Student: The target is a phage tail protein from Pseudomonadaceae: MTESVPILTTVAYRSHLALTAATGGELSPIAFLAFGTGTRAYSPDEDAALQAEAVRLPATATVTGPEVTASALLPGSAIAGLAITEVGVFTESGVLVVRKTIPPIELASYGEMDFDIVFEY
The starting minibinder is: EPIRAASFIRYRDQDGNLVLSAVDDDNSPYHSLSRFIWEDGRLVETIERDPVPVEDDDELWREGMAAYLEHVAALAQ

Backbone model:
Amino acid sequence: MTESVPILTTVAYRSHLALTAATGGELSPIAFLAFGTGTRAYSPDEDAALQAEAVRLPATATVTGPEVTASALLPGSAIAGLAITEVGVFTESGVLVVRKTIPPIELASYGEMDFDIVFEY
Amino acid sequence: EPIRAASFIRYRDQDGNLVLSAVDDDNSPYHSLSRFIWEDGRLVETIERDPVPVEDDDELWREGMAAYLEHVAALAQ
């Protein structure tokens, strides 16, 4: 088990939420999951991107009550030969919502992975 | 309030068969992993591991990943 802490959204995303709330603008929707090989420790105050983004994939988001589920399909050909250690959720405008460090994920070039991440507001 | 997250991961082989699934739930002190064994295109066994403490999940995950990679390599031959 990597040493993890409770997941917080980034300061950048929370700033975007605060501005939207104060001004009545529209939130940029969740649009991507990104996967990378960075091992930088989880740091919501400082994270604005993955440390070593390898691929960014279209994501869908669904809502149940206060929960959002963001989902993407990761084909093995996109990461063949890499060990994925970080994942990030991005808005359409490119704002990092959350970055989570994960145990190394490997995938054969022929295979694929469905990845869902669920979080509450 | 901190956002809490759970991750659901499903690995498939070249034929689209589910081979490995895992749940990483930040709200739970335990993680779980299930393996699905295929022979001649048929599901012959499902192995559901008892949930393990979060601090012990790295080994569980590595075992499952190794089995997945072995399976996919065998299909490619």
């Amino acid at each position: 088990m990597t040493e993890s802490v409770p997941i917080l959204t980034t300061v950048a995303y929370r700033s975007h939420l605060a501005l939207t709330a104060a001004t009545g603008g529209e939130l940029s929707p969740i649009a991507f999951l990104a996967f990378g090989t960075g091992t930088r420790a989880y740091s919501p105050d400082e994270d604005a991107a993955l440390q070593a983004e390898a691929v960014r994939l279209p994501a869908t988001a669904t809502v149940t009550g206060p929960e959002v589920t963001a989902s993407a399909l990761l084909p093995g050909s996109a990461i063949a030969g890499l060990a994925i250690t970080e994942v990030g959720v991005f808005t359409e405008s490119g704002v990092l919502v959350v970055r989570k460090t994960i145990p190394p994920i490997e995938l054969a070039s022929y295979g694929e992975m469905d990845f869902d991440i669920v979080f509450e507001y | 309030e901190p956002i809490r997250a759970a991750s659901f991961i499903r690995y498939r082989d070249q034929d689209g068969n589910l081979v490995l699934s895992a749940v990483d739930d930040d709200n739970s002190p335990y993680h779980s992993l299930s393996r699905f064994i295929w022979e001649d295109g048929r599901l012959v066994e499902t192995i559901e591991r008892d949930p393990v403490p979060v601090e012990d999940d790295d080994e569980l995950w590595r075992e499952g990943m190794a089995a997945y990679l072995e399976h996919v390599a065998a299909l490619a031959q």
All structures and binding effects here come from computational prediction, with none measured in a laboratory.

What does changing binder glutamate 48 to proline do?

Tutor: It ranks about the same. Neither residue makes steady target contact from the fourth strand, though two interface hydrogen bonds disappear elsewhere. Only substitutions that rank better are kept, so the start remains the working design.

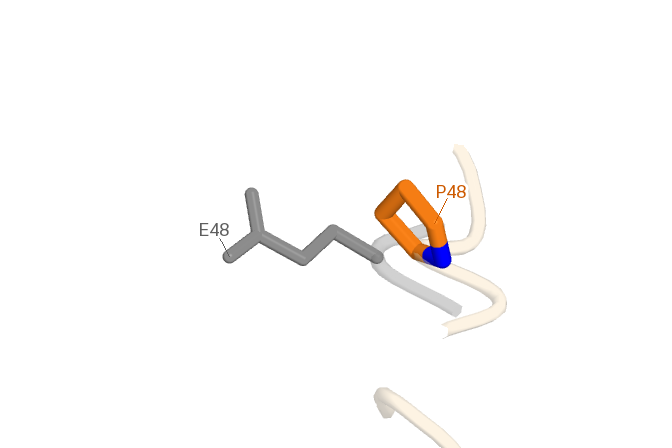
Glutamate 48 to proline, with the old side chain gray and the new orange; target residues, blue in close-ups, are too distant to appear. Dashes in these pictures mark polar contacts in a single prediction; the text counts only contacts that most of the models share.

Student: What about isoleucine 3 to glycine with alanine 5 to leucine?

Tutor: This mutant ranks better and becomes the working design. In the opening loop, Gly3 gives up a backbone hydrogen bond to target Ile7 and packing against Phe119 and Glu120. On the first strand, Leu5 reaches target Lys100 and Ile117, whereas alanine touched Ile7. The larger hydrophobic side chain may fill space better, but neither substitution can be credited alone.

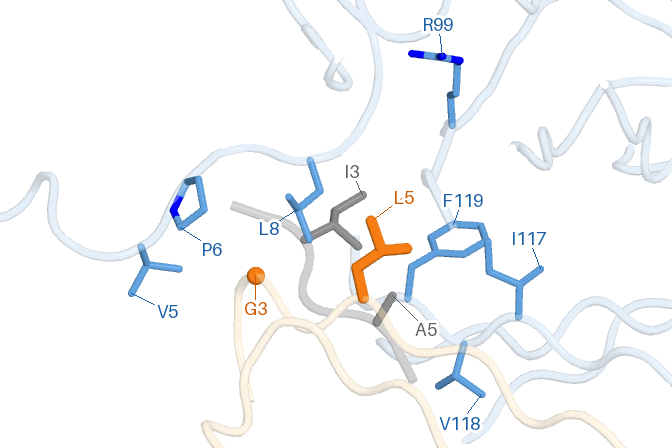
Isoleucine 3 to glycine and alanine 5 to leucine, near target Leu8, Ile117 and Phe119.

Student: And arginine 4 to tyrosine?

Tutor: It is predicted to be neutral. This loop position keeps its backbone hydrogen bond with target Glu120, while packing against Glu67 and Val118 perhaps offsets the lost Glu67 salt bridge.

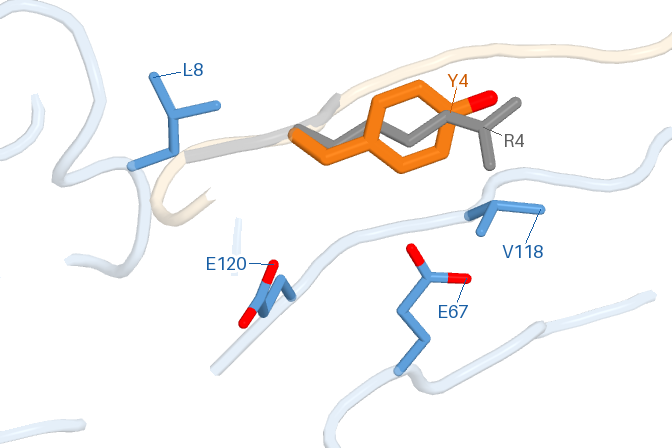
Arginine 4 to tyrosine, beside target Glu67, Val118 and Glu120.

Student: How does aspartate 13 to glutamate fare?

Tutor: It ranks far worse, and the binder cannot be placed reliably. Asp13 has no steady target contact, so contacts offer no explanation. Its shorter side chain may help shape the loop after the first strand.

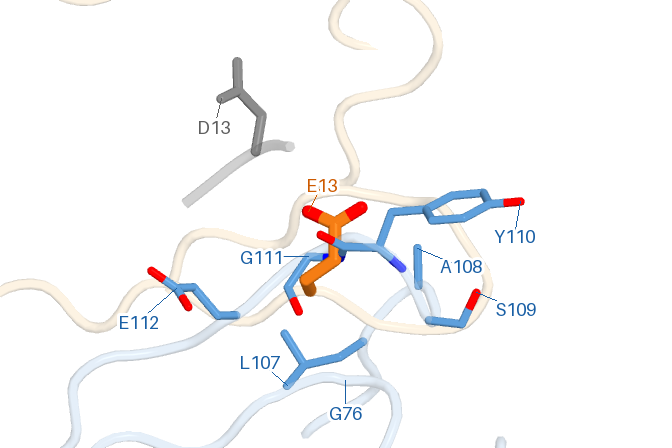
Aspartate 13 to glutamate, overlaid on the earlier pose near target Tyr110 and Gly111.

Student: What about arginine 4 to glycine?

Tutor: The ranking hardly moves. Gly4 loses the bonds to target Glu67 and Glu120 and only grazes Leu8 and Val118, suggesting that arginine's interactions are dispensable.

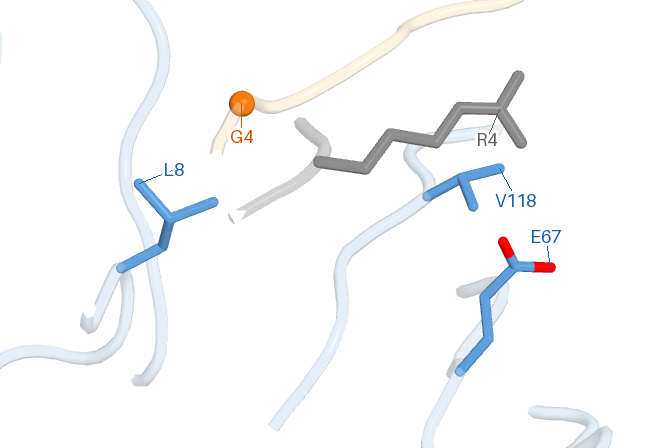
Arginine 4 to glycine, with target Leu8, Glu67 and Val118.

Student: And tyrosine 11 to isoleucine?

Tutor: It is predicted to bind better and joins the working design. On the first strand, tyrosine touches target Ile105, Leu107 and Met113; isoleucine keeps the latter two. A compact, strand-favoring side chain probably suits this hydrophobic patch. Binder Tyr68 also gains a hydrogen bond to the backbone of target Ala108.

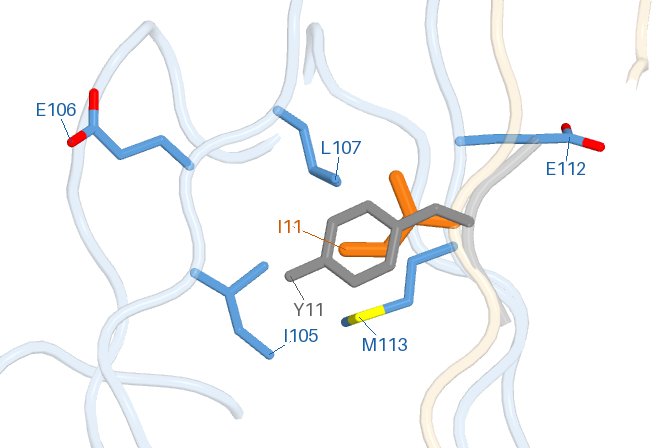
Tyrosine 11 to isoleucine, beside target Ile105, Leu107 and Met113.

Student: What happens with arginine 12 to glutamate?

Tutor: It is predicted to be strongly deleterious, leaving no dependable pose. Arg12, on the first strand, pairs its backbone with target Glu112 and forms a salt bridge with Asp114. Glutamate would plausibly repel both acids.

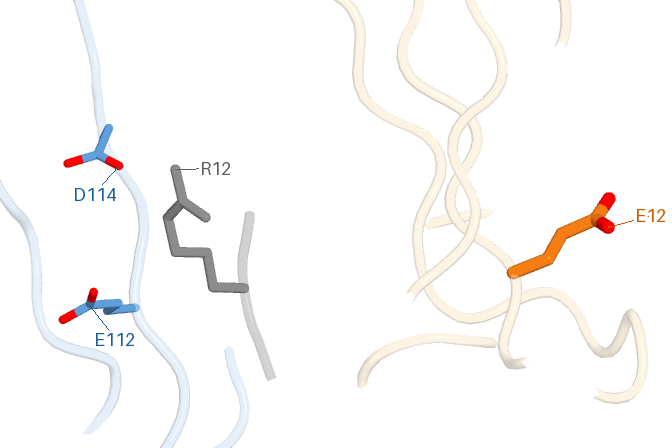
Arginine 12 to glutamate, overlaid on the earlier pose beside target Glu112 and Asp114.

Student: Glutamate 1 to lysine?

Tutor: That ranks about level. The binder's tip brushes target Glu120 instead of Val5, apparently too lightly for charge to matter.

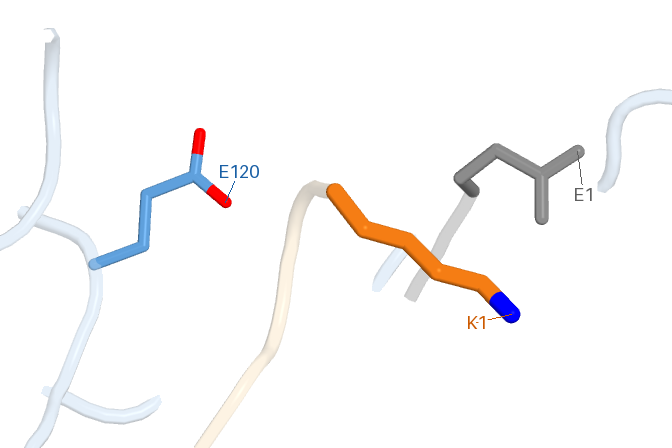
Glutamate 1 to lysine near target Glu120, with the old binder overlaid on the new pose.

Student: How about glycine 3 to serine?

Tutor: Predicted binding is essentially unchanged. Serine rests against target Leu8, where glycine makes only glancing contacts, but this brings no evident advantage.

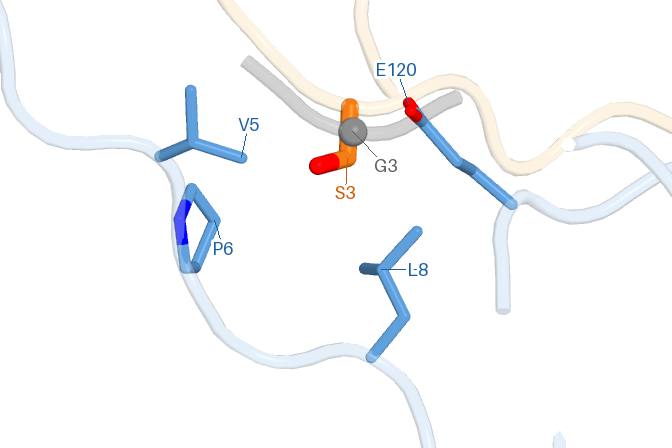
Glycine 3 to serine, among target Val5, Pro6, Leu8 and Glu120.

Student: And leucine 5 to methionine?

Tutor: It is predicted to be neutral. Leucine now lies against target Tyr42, Lys100 and Ile117. Methionine exchanges Ile117 for Leu8, Val98 and Phe119, while some contacts lapse elsewhere. Either hydrophobic side chain seems adequate.

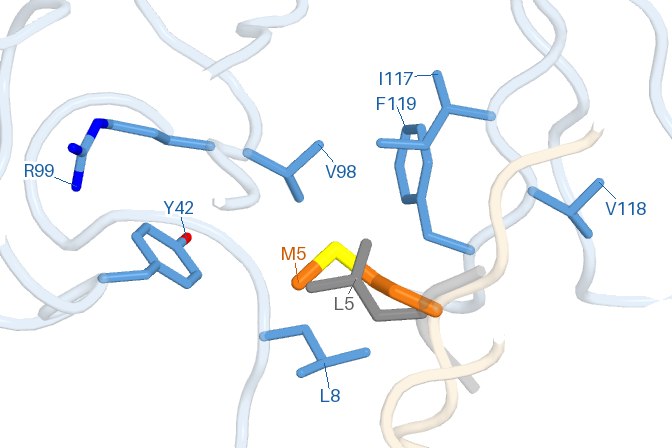
Leucine 5 to methionine, among target Leu8, Tyr42, Val98 and Phe119.

Student: What does glutamine 14 to serine do?

Tutor: The mutant ranks much the same. Both polar loop residues touch target Tyr110, so glutamine's length appears unnecessary.

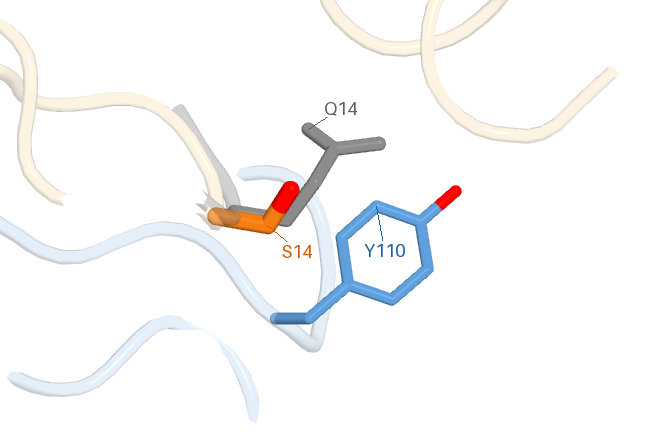
Glutamine 14 to serine, beside target Tyr110.

Student: Phenylalanine 8 to leucine?

Tutor: Predicted binding holds steady. This first-strand position loses packing against target Asp116 and Val118 but retains its backbone hydrogen bond with Asp116, which may matter more than the ring.

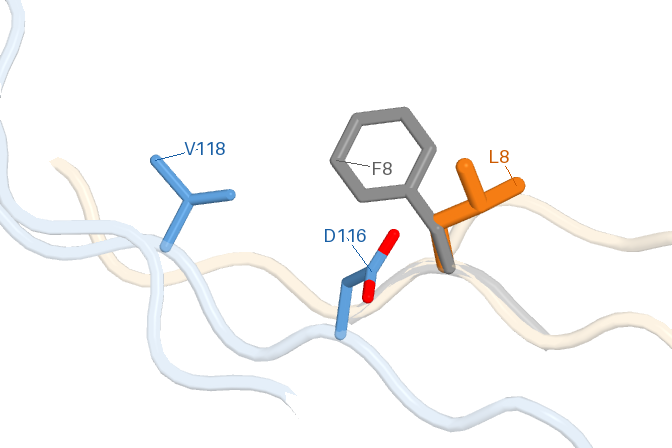
Phenylalanine 8 to leucine, with target Asp116 and Val118.

Student: What about isoleucine 9 to tryptophan with aspartate 13 to phenylalanine?

Tutor: The pair ranks far worse, and its placement is uncertain. On the first strand, Ile9 nestles against target Ile105, Met113 and Phe115, where tryptophan may be too bulky. However, Asp13, which only skims target Tyr110 and Gly111, is already sensitive to replacement, so either substitution could be responsible.

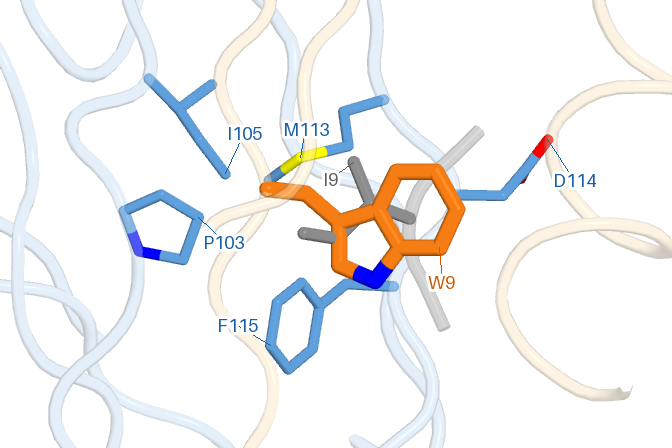
Isoleucine 9 to tryptophan, overlaid on the earlier pose near target Ile105, Met113 and Phe115.

Student: And glutamine 14 to isoleucine?

Tutor: It is predicted to bind far worse. Isoleucine still touches target Tyr110, and contacts elsewhere shift little, so they do not explain the drop. Since serine is tolerated, this loop may disfavor a branched hydrophobic residue.

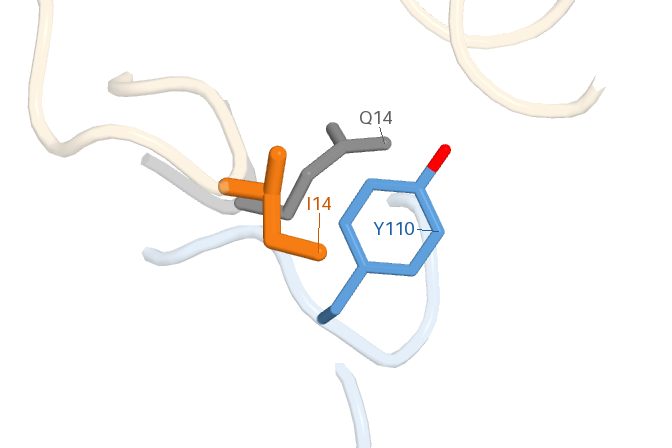
Glutamine 14 to isoleucine, beside target Tyr110.

Student: How do aspartate 24 to isoleucine and valine 54 to proline fare together?

Tutor: They rank about level with the working design. On the second strand, Ile24 loses the salt bridge to target Lys100, but hydrogen-bonds to it through the backbone and still touches Pro103. Position 54, in the helix, makes no steady target contact either way. The salt bridge seems replaceable in this pairing.

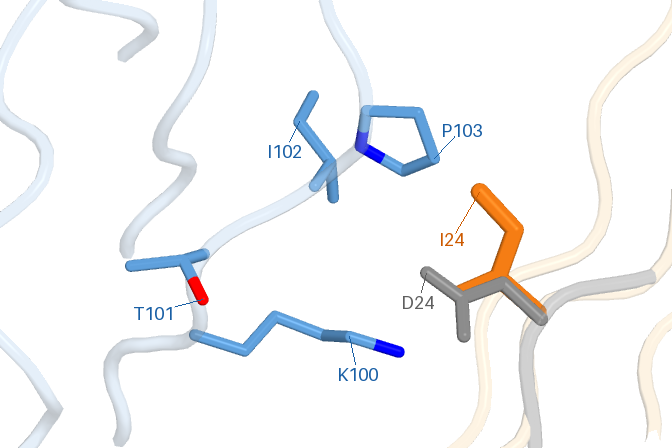
Aspartate 24 to isoleucine, near target Lys100 and Pro103.

Student: Leucine 5 to phenylalanine?

Tutor: The prediction is neutral. Like methionine, phenylalanine keeps target Tyr42 and Lys100 and trades Ile117 for Leu8, Val98 and Phe119. Bulk beyond leucine apparently adds little.

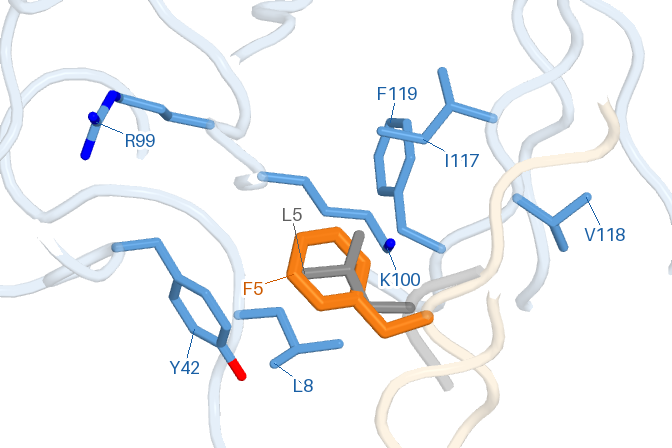
Leucine 5 to phenylalanine, among target Leu8, Tyr42, Lys100 and Phe119.

Student: What about aspartate 57 to phenylalanine?

Tutor: This mutant ranks far better and becomes the working design. Aspartate has no steady target contact from the helix, whereas phenylalanine lies against target Pro103, which binder Ile9 now also touches. Aromatic rings stack well on proline, so the substitution probably extends the hydrophobic interface.

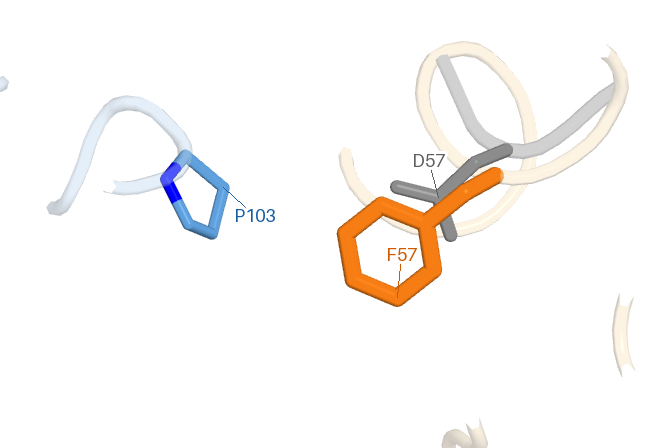
Aspartate 57 to phenylalanine, beside target Pro103.

Student: And leucine 5 to aspartate with methionine 65 to lysine?

Tutor: Together they are predicted to be strongly deleterious. Asp5 abandons target Tyr42, Lys100 and Ile117 for Pro6 and the Ile7 backbone, and sits near the similarly charged Glu67. In the helix, Lys65 trades packing against target Ile105 and Glu106 for a Glu106 salt bridge and a hydrogen bond to the Pro104 backbone. Lost packing and repulsion may outweigh the new bonds, though the two effects cannot be separated.

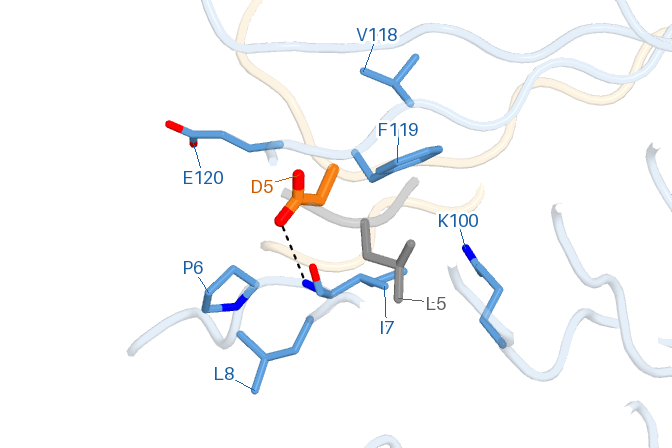
Leucine 5 to aspartate, near target Pro6, Ile7 and Lys100.

Student: Which design ranks best overall?

Tutor: The one carrying Gly3, Leu5, Ile11 and Phe57, which has a confidently predicted interface and ranks far better than the start: EPGRLASFIRIRDQDGNLVLSAVDDDNSPYHSLSRFIWEDGRLVETIERDPVPVEDFDELWREGMAAYLEHVAALAQ

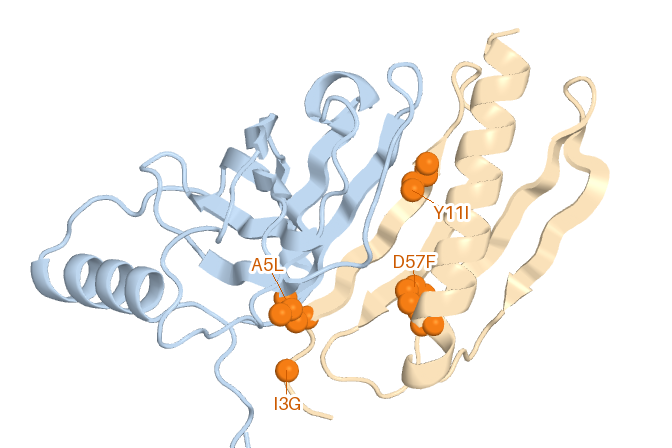
The final complex, with the target pale blue, the binder pale orange and side chains differing from the start as orange spheres.

Student: What does this target want from a binder?

Tutor: The predictions favor a strand whose backbone, at binder positions 6, 8, 10 and 12, pairs with target Val118, Asp116, Asp114 and Glu112. Alongside it, a helix bearing Trp61, Met65 and Tyr68 covers the target loop from Pro103 to Ala108.

For side chains, they favor an aromatic ring at 57 against target Pro103, a compact hydrophobic residue at 11 against Leu107 and Met113, and arginine at 12 beside Asp114. Leucine, methionine or phenylalanine serves at 5, while positions 1, 3, 4 and 8 tolerate the single substitutions tried.

They disfavor glutamate at 12 or 13 and isoleucine at 14. Aspartate at 5, tryptophan at 9, phenylalanine at 13 and lysine at 65 are also suspect, though only from paired substitutions.